Mutating a nanobody against the toxin Doc

The target was the toxin Doc from the Terrabacteria group: MIYLTLDELVHVAERTLGGKVEVRDYGLLEAAVARPRASVFGGDAYPDLKAKTAALLHSLARNHALVDGNKRLALAATIAFLGVNGRRLTFSNDEAYDFIIAVATGDLDDVAAIAARIRDSIEPR

The starting nanobody, numbered sequentially along its chain, was: EVQLVESGGGLVQPGGSLRLSCAASGFIIRVFAFAWYRQAPGKGRELVAGITEGGFTRYADSVKGRFTISRDNAKNTLYLQMNSLRPEDTAVYYCAAYKLTVGYPPKWIVYWGQGTLVTVSS

In silico complex, binder last:
Amino acid sequence: MIYLTLDELVHVAERTLGGKVEVRDYGLLEAAVARPRASVFGGDAYPDLKAKTAALLHSLARNHALVDGNKRLALAATIAFLGVNGRRLTFSNDEAYDFIIAVATGDLDDVAAIAARIRDSIEPR
Amino acid sequence: EVQLVESGGGLVQPGGSLRLSCAASGFIIRVFAFAWYRQAPGKGRELVAGITEGGFTRYADSVKGRFTISRDNAKNTLYLQMNSLRPEDTAVYYCAAYKLTVGYPPKWIVYWGQGTLVTVSS
Repeated sequence: MIYLTLDELVHVAERTLGGKVEVRDYGLLEAAVARPRASVFGGDAYPDLKAKTAALLHSLARNHALVDGNKRLALAATIAFLGVNGRRLTFSNDEAYDFIIAVATGDLDDVAAIAARIRDSIEPR
Repeated sequence: EVQLVESGGGLVQPGGSLRLSCAASGFIIRVFAFAWYRQAPGKGRELVAGITEGGFTRYADSVKGRFTISRDNAKNTLYLQMNSLRPEDTAVYYCAAYKLTVGYPPKWIVYWGQGTLVTVSS
């Protein structure tokens, strides 16, 4: 399991937003990259790649770490995290947009449900 | 304000079943994990079962195969199905909710319910 660092997440944001990255709270970015490693009850809170990815996406889409571009960062970071772990998303651009909007608005708020959507939409690279 | 309200406790004979419920309210951000703990008279509180938002479950060895933890995320409700109950399962059962802080470093904040009594006796 390869995890994104804060520096890598910031680089993803810079590439995604064309250098116009205004970070409201770096602590929220750091918390988001730390969430996939969270442990509880003596084990991983998010035991597999799809659950870890769902947790990262949920935090980035919902916590408003950036002034603007949080949804775009959430998608780009999801792609990067899956990619460093040997997976790619199979979503069309429209499907990816609808998915990210659903997470950001809370229409898809359940991490288990988010993970299921990711599981159904990833393949080996 | 996070509030947890347990229900479903009571008196049951050995070999019987009970289903405990824990209704969670007041969450702005989803609870990331739930657990059931229990405390028998004269003993410390012990983990019975835990479940994460990603679906990972953990059980105490003493209840494995007899108890099942589950959650209904749409209702923000946690359940504990207790089958094949034994007198040693007699305890006050507490619901716990775990919320990960939104800052760095991430820490677990744990919220507790008031408890519901389960008595297993002839």

All structures and binding outcomes described here were predicted by computation, and none was measured in an experiment.

The first mutant changed nanobody leucine 100 to phenylalanine and tyrosine 104 to valine, both in the CDR3 loop. Leu100 had rested against target Arg35, and Tyr104 against target Gly27 and Glu30. Predicted affinity decreased relative to the starting design. No reliable model of the complex emerged, although a short valine might cover the target's helix less well than an aromatic ring.

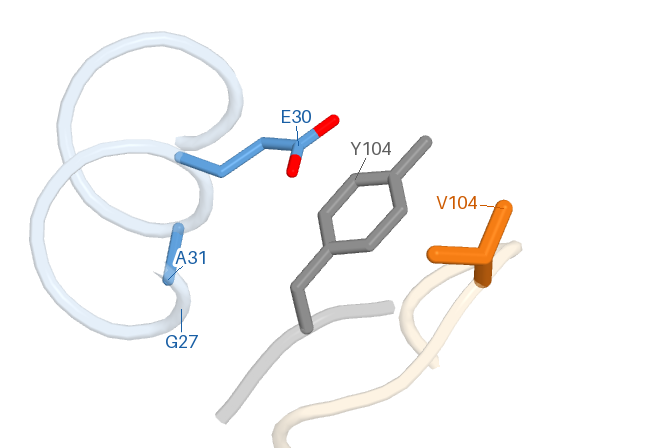
Tyrosine 104 (gray) to valine (orange), overlaid on the earlier pose, with target Gly27, Glu30 and Ala31 (blue). In every panel, a dashed line is a polar contact in that particular model; the description keeps to bonds found in a majority of the models.

The second mutant changed glutamate 53 to tryptophan and arginine 58 to leucine in CDR2. Glu53 had formed a salt bridge with target Arg35 and a hydrogen bond with Tyr46, while Arg58 had hydrogen-bonded to the backbone of target Phe41. The pair was predicted to diminish binding greatly. The binding geometry was uncertain, but neither replacement could reproduce the charged group it removed, a plausible cost.

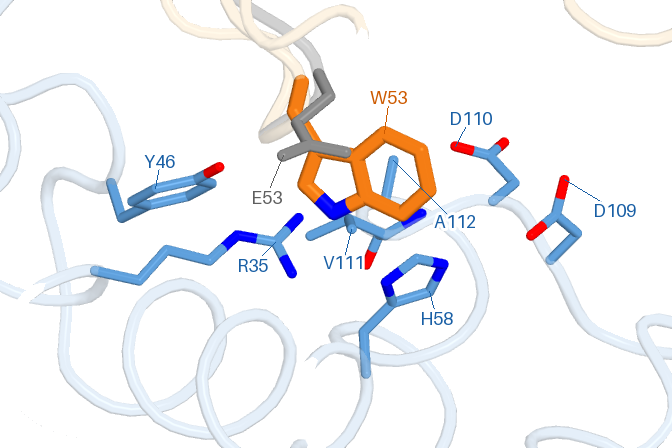
Glutamate 53 to tryptophan, overlaid on the earlier pose, with target Arg35, Tyr46 and Val111.

Next came glycine 54 to aspartate, at a CDR2 position with no consistent target contact. This mutation was expected to hurt binding. The mutant could not be placed with confidence, but a negative charge may have been unwelcome near the target's acidic Asp110 and nonpolar Val111 and Ala112.

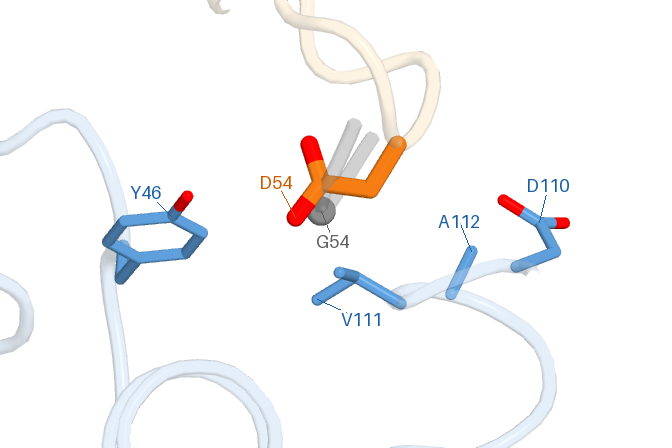
Glycine 54 to aspartate, with target Tyr46, Asp110, Val111 and Ala112.

The fourth mutant combined phenylalanine 56 to tyrosine with tyrosine 104 to histidine. Phe56, in CDR2, had lain against target Pro47, and Tyr104 against target Gly27 and Glu30. The result was a poorer predicted binder, with no dependable structure. Both mutations made a ring more polar, which may have suited these packing contacts less well.

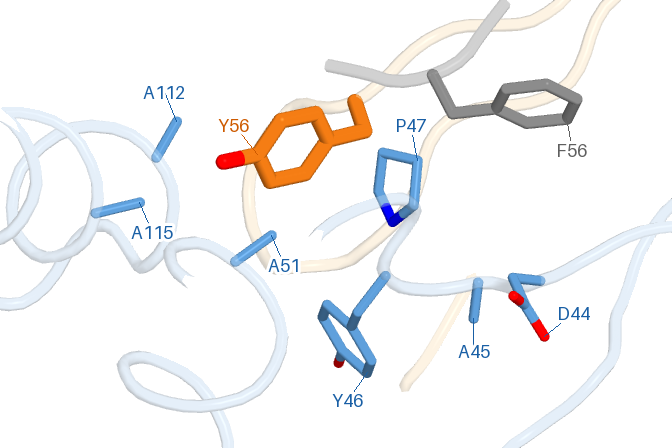
Phenylalanine 56 to tyrosine, with target Ala45, Tyr46 and Pro47.

The fifth mutant changed arginine 30 to serine in CDR1, where the arginine had touched target Asp109 and formed a salt bridge with Asp110. The mutation was predicted to be deleterious. Its new contacts were unresolved, but removing a positive charge beside two aspartates, with nothing to compensate, was a likely cause.

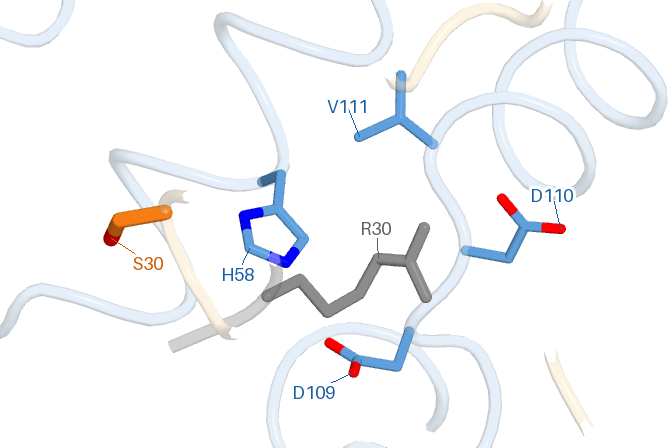
Arginine 30 to serine, overlaid on the earlier pose, with target Asp109 and Asp110.

The sixth mutant changed phenylalanine 34 to methionine, at a CDR1 position that only grazed target Phe41. Predicted affinity increased greatly, and this became the best design so far. Met34 made equally little contact, so its own interactions did not explain the gain. Elsewhere, nanobody Val31, Tyr104 and Trp108 gained contacts with target Asp110, Ala34 and Ala45, respectively. The flexible methionine may have let the loops settle differently.

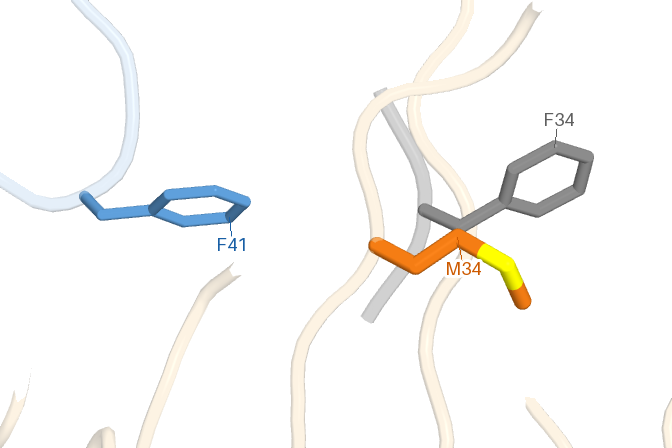
Phenylalanine 34 to methionine, with target Phe41.

With Met34 retained, the seventh mutant changed valine 102 to leucine and glycine 103 to aspartate in CDR3. Val102 by then lay against target Asn63, and Gly103 brushed target Leu28 and Ala31. The combination was predicted to be strongly deleterious. Leu102 reached target Ser59 as well as Asn63, while Asp103 remained barely in contact. No lost contact accounted for the result, though aspartate may have restricted the loop or brought in an unpaired charge.

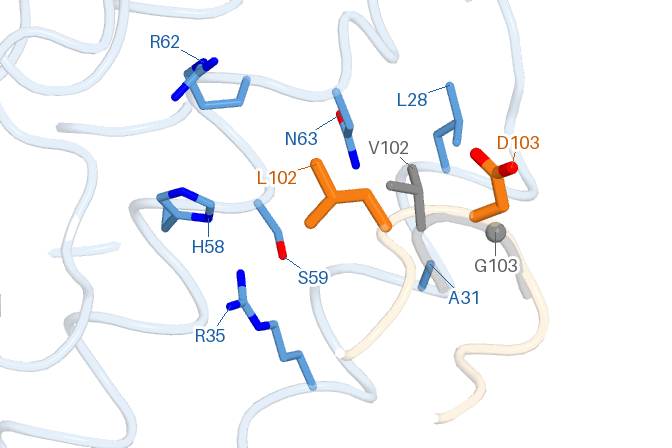
Valine 102 to leucine and glycine 103 to aspartate, with target Leu28, Ala31, Ser59 and Asn63.

The eighth mutant changed glycine 54 to valine and arginine 58 to tyrosine. In the best design so far, Gly54 scarcely reached target Ala112, while Arg58 touched target Gly43 and hydrogen-bonded to the Asp44 backbone. The pair was predicted to boost binding, and both mutations were carried forward. Val54 nestled against target Ala51, Val111 and Ala112. Tyr58 kept the arginine's contacts and added one with target Phe41. Covering more nonpolar surface probably helped, although the two contributions could not be separated.

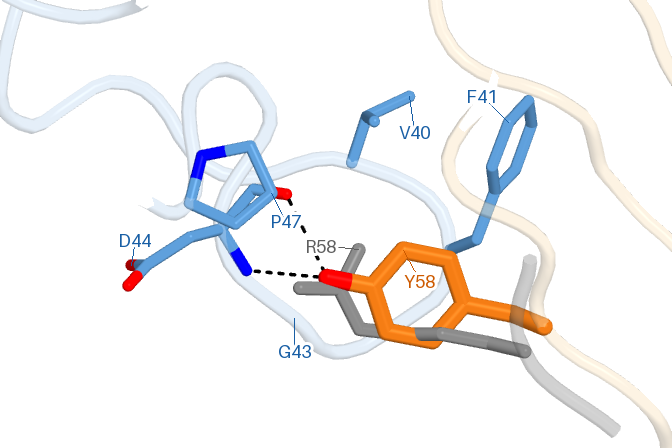
Arginine 58 to tyrosine, with target Phe41, Gly43 and Asp44.

The ninth mutant changed glutamate 53 to tyrosine and tyrosine 104 to arginine. Glu53 had still paired with target Arg35, and Tyr104 had spanned target Gly27, Glu30, Ala31 and Ala34. This was a much poorer predicted binder, and its position on the target was unclear. Losing the salt bridge, or laying a charge over small nonpolar residues, could have been responsible.

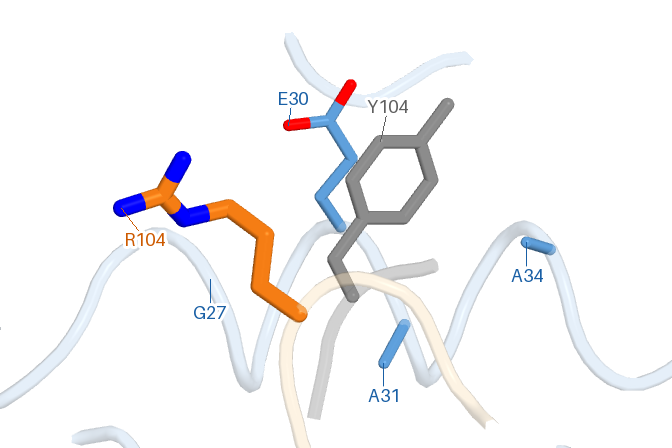
Tyrosine 104 to arginine, overlaid on the earlier pose, with target Gly27, Glu30, Ala31 and Ala34.

Glutamate 53 to aspartate was then combined with glycine 103 to aspartate. Glu53 had engaged target Arg35, Tyr46 and Val111, whereas Gly103 had only skimmed target Leu28 and Ala31. Predicted affinity decreased. Asp53 made neither the salt bridge nor the hydrogen bond, and Asp103 gained nothing. Nanobody Val54 picked up target Tyr46, but Val102 left target Asn63. Aspartate is one methylene shorter than glutamate, so position 53 seemed to need reach as well as charge, though Asp103 may have shared the blame.

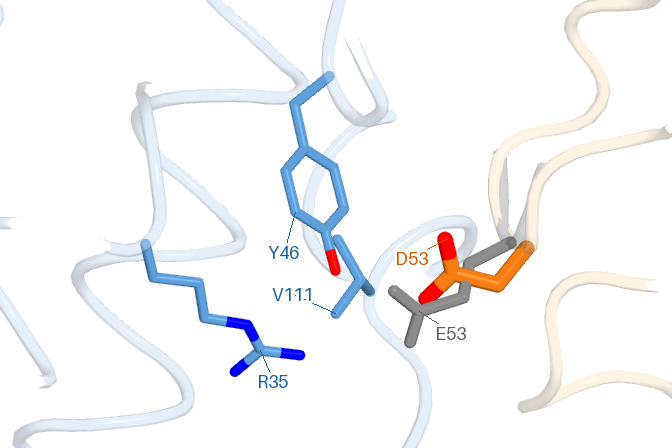
Glutamate 53 to aspartate, with target Arg35, Tyr46 and Val111.

The eleventh mutant changed glycine 50 to tryptophan in CDR2 and proline 106 to valine in CDR3. Gly50 had lightly touched target Phe41, and Pro106 had sat against target Ala34. These mutations were expected to hurt binding severely. No trustworthy complex was obtained, but tryptophan may have filled the space that Phe41 needed, and removing proline may have loosened the loop.

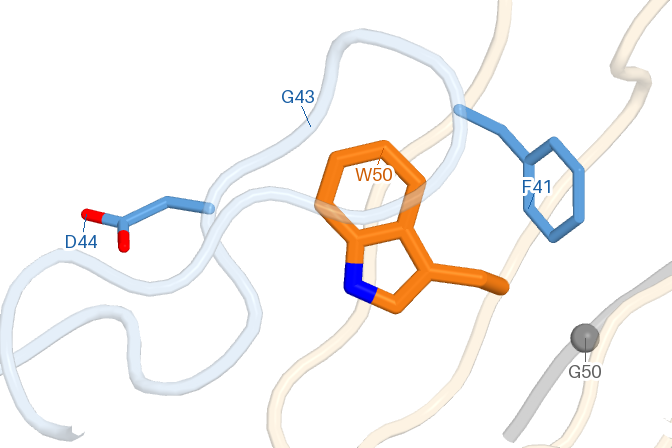
Glycine 50 to tryptophan, with target Phe41, Gly43 and Asp44.

The twelfth mutant paired glycine 50 to arginine with tyrosine 104 to phenylalanine. Gly50 had bordered target Phe41, and Tyr104 had lain along the target helix from Gly27 to Ala34. Predicted affinity decreased sharply, and the new contacts could not be assigned. Crowding at position 50 again offered an explanation, although loss of the tyrosine hydroxyl could also have mattered.

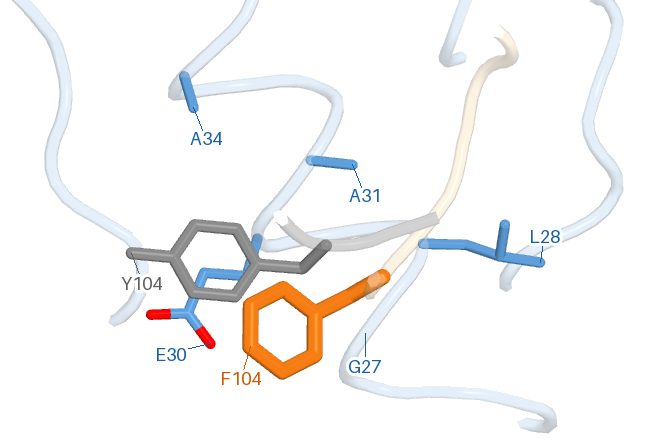
Tyrosine 104 to phenylalanine, overlaid on the earlier pose, with target Gly27, Glu30, Ala31 and Ala34.

In CDR1, the next mutant changed methionine 34 to valine and alanine 35 to methionine. Met34 had been marginal to target Phe41, whereas Ala35 had pressed directly against it. The pair was predicted to diminish binding greatly, and it gave no well-defined complex. A long side chain at position 35 might have obstructed Phe41, or the branched valine might have disturbed the nanobody's own packing.

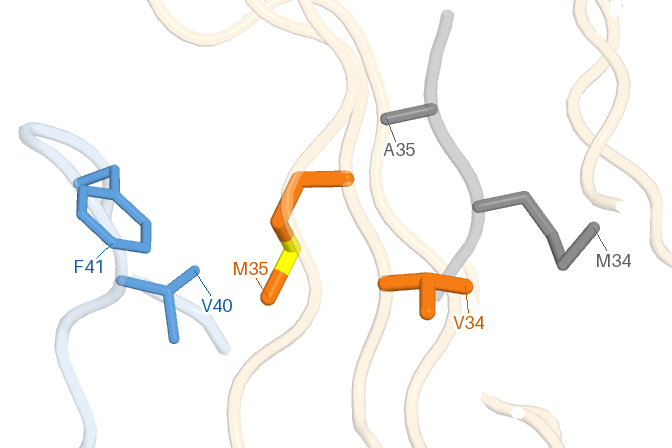
Methionine 34 to valine and alanine 35 to methionine, with target Val40 and Phe41.

The fourteenth mutant changed arginine 30 to serine and tyrosine 58 to asparagine. Arg30 had formed a salt bridge with target Asp110, and Tyr58 had contacted target Phe41, Gly43 and Asp44. The result was a far poorer predicted binder. Ser30 hardly reached Asp110, Asn58 made only a hydrogen bond to the Phe41 backbone, and nanobody Trp108 lost target Ala45. Giving up both a charge pair and aromatic packing probably explained the decline.

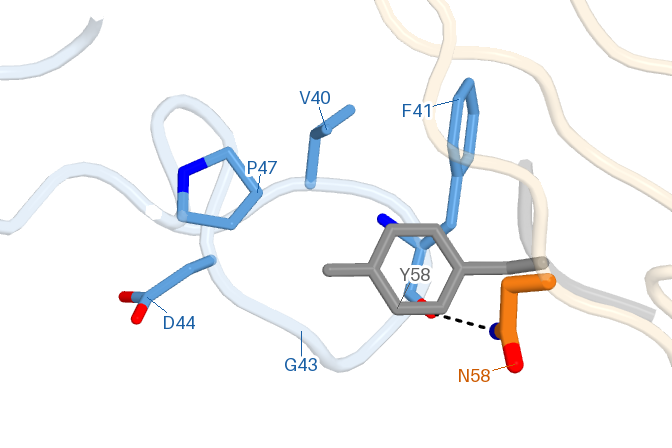
Tyrosine 58 to asparagine, with target Phe41, Gly43 and Asp44.

The fifteenth mutant changed glutamate 53 to isoleucine and tyrosine 58 to serine. Glu53 had bonded to target Arg35 and Tyr46, and Tyr58 had leaned on the target loop bearing Phe41. The combination was predicted to be highly deleterious. The bound arrangement was uncertain, but isoleucine's lack of a polar group and serine's small size were both plausible causes.

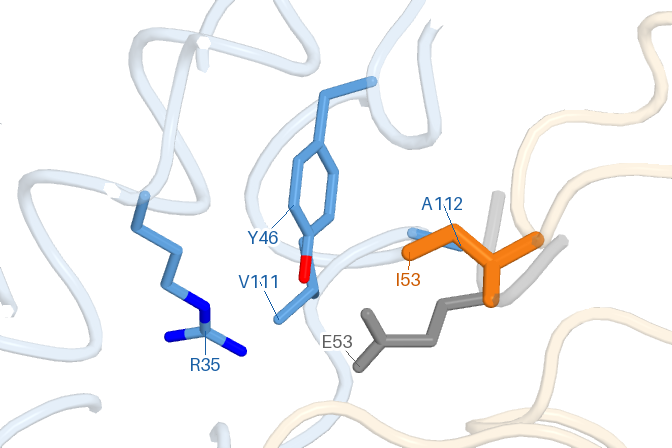
Glutamate 53 to isoleucine, with target Arg35, Tyr46 and Val111.

The sixteenth mutant changed arginine 30 to serine and valine 31 to histidine. Both original residues had touched target Asp110, the arginine through a salt bridge. The pair was predicted to be beneficial, and this became the best design so far. Ser30 and His31 each hydrogen-bonded to Asp110, and His31 also lay against target Asp109 and Asp110. Since Ser30 alone had been unfavorable in the starting design, histidine may have compensated for the lost salt bridge, though it was never tried by itself.

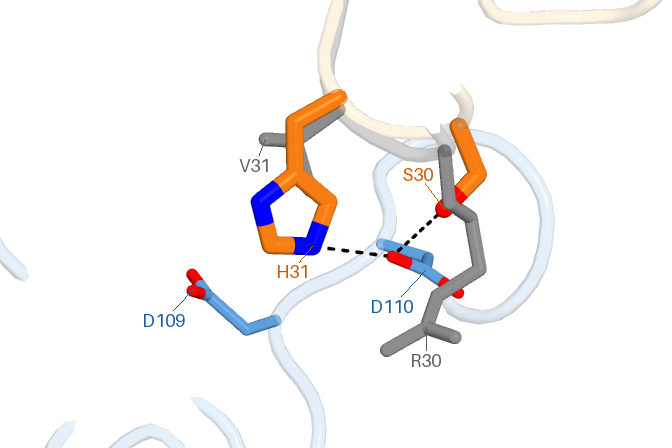
Arginine 30 to serine and valine 31 to histidine, with target Asp109 and Asp110.

With Ser30 and His31 retained, the next mutant changed threonine 52 to valine in CDR2 and tryptophan 108 to threonine in CDR3. Thr52 had touched target Ala45, while Trp108 had covered target Val40 and Ala45 and hydrogen-bonded to the Ser39 backbone. Predicted affinity decreased steeply. Val52 contacted target Phe41, Ala45 and Pro47, but Thr108 made no lasting contact. Among other shifts, nanobody Glu53 lost its salt bridge and His31 its hydrogen bond. Removing the large indole may have unsettled the interface, although valine could also have contributed.

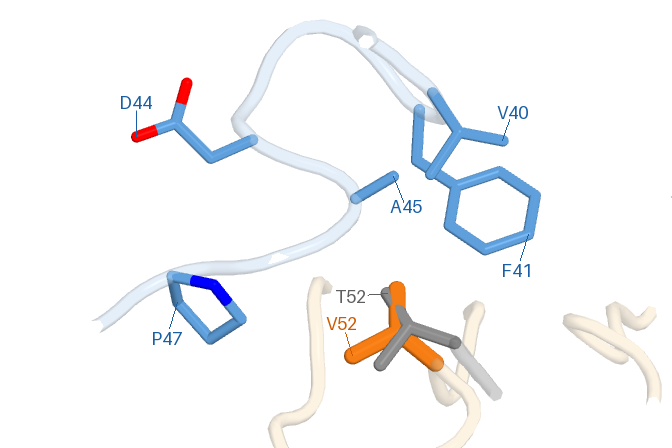
Threonine 52 to valine, with target Phe41, Ala45 and Pro47.

The eighteenth mutant changed histidine 31 to threonine and tyrosine 104 to proline. His31 had engaged target Asp109 and Asp110, and Tyr104 target Gly27, Glu30, Ala31 and Ala34. These mutations were expected to hurt binding greatly. Thr31 barely met the aspartates, Pro104 kept only Gly27, and nanobody Val102 moved from target Asn63 to Leu28. The smaller side chains probably left both patches poorly covered.

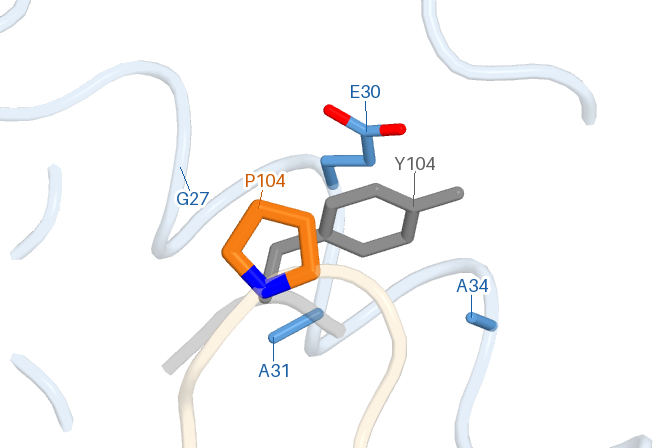
Tyrosine 104 to proline, with target Gly27, Glu30, Ala31 and Ala34.

The best design overall was the sixteenth mutant, a far better predicted binder than the starting nanobody, with a confidently modelled interface. It carried Ser30, His31, Met34, Val54 and Tyr58 in the sequence: EVQLVESGGGLVQPGGSLRLSCAASGFIISHFAMAWYRQAPGKGRELVAGITEVGFTYYADSVKGRFTISRDNAKNTLYLQMNSLRPEDTAVYYCAAYKLTVGYPPKWIVYWGQGTLVTVSS

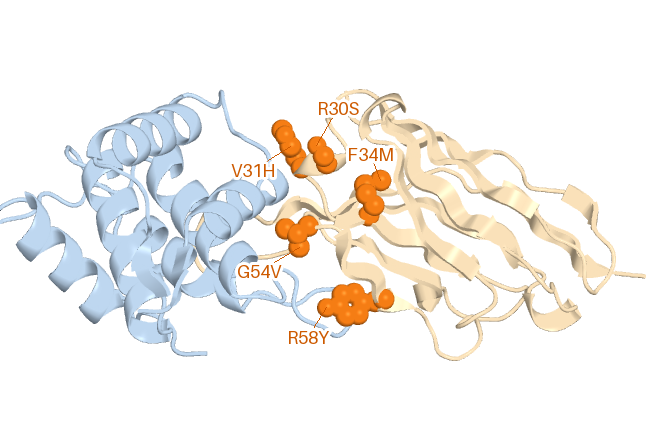
The final complex, with the target in pale blue, the nanobody in pale orange and the mutated side chains as orange spheres.

Taken together, the predictions favored a binder that enclosed the target loop bearing Val40 and Phe41. Nanobody Tyr58, Tyr98, Trp108 and framework Leu47 supplied large packing surfaces, while Ala33, Ala35 and Gly50 apparently left room for the target's ring. Nearby, the favored design used a glutamate at position 53 to reach target Arg35 and Tyr46, and a compact nonpolar residue at 54 against target Ala51, Val111 and Ala112. It offered hydrogen bond donors at 30 and 31 to target Asp110, and laid Tyr104 along the target helix from Gly27 to Ala34. Methionine at 34, the only gain traced to a single mutation, seemed to act indirectly.

The predictions disfavored bulk at nanobody positions 35 and 50, aspartate at 54 or 103, small residues at 58 or 108, and every replacement tried for Glu53 or Tyr104. Most of these cautions came from double mutants, so they applied more firmly to the pairs than to either mutation alone.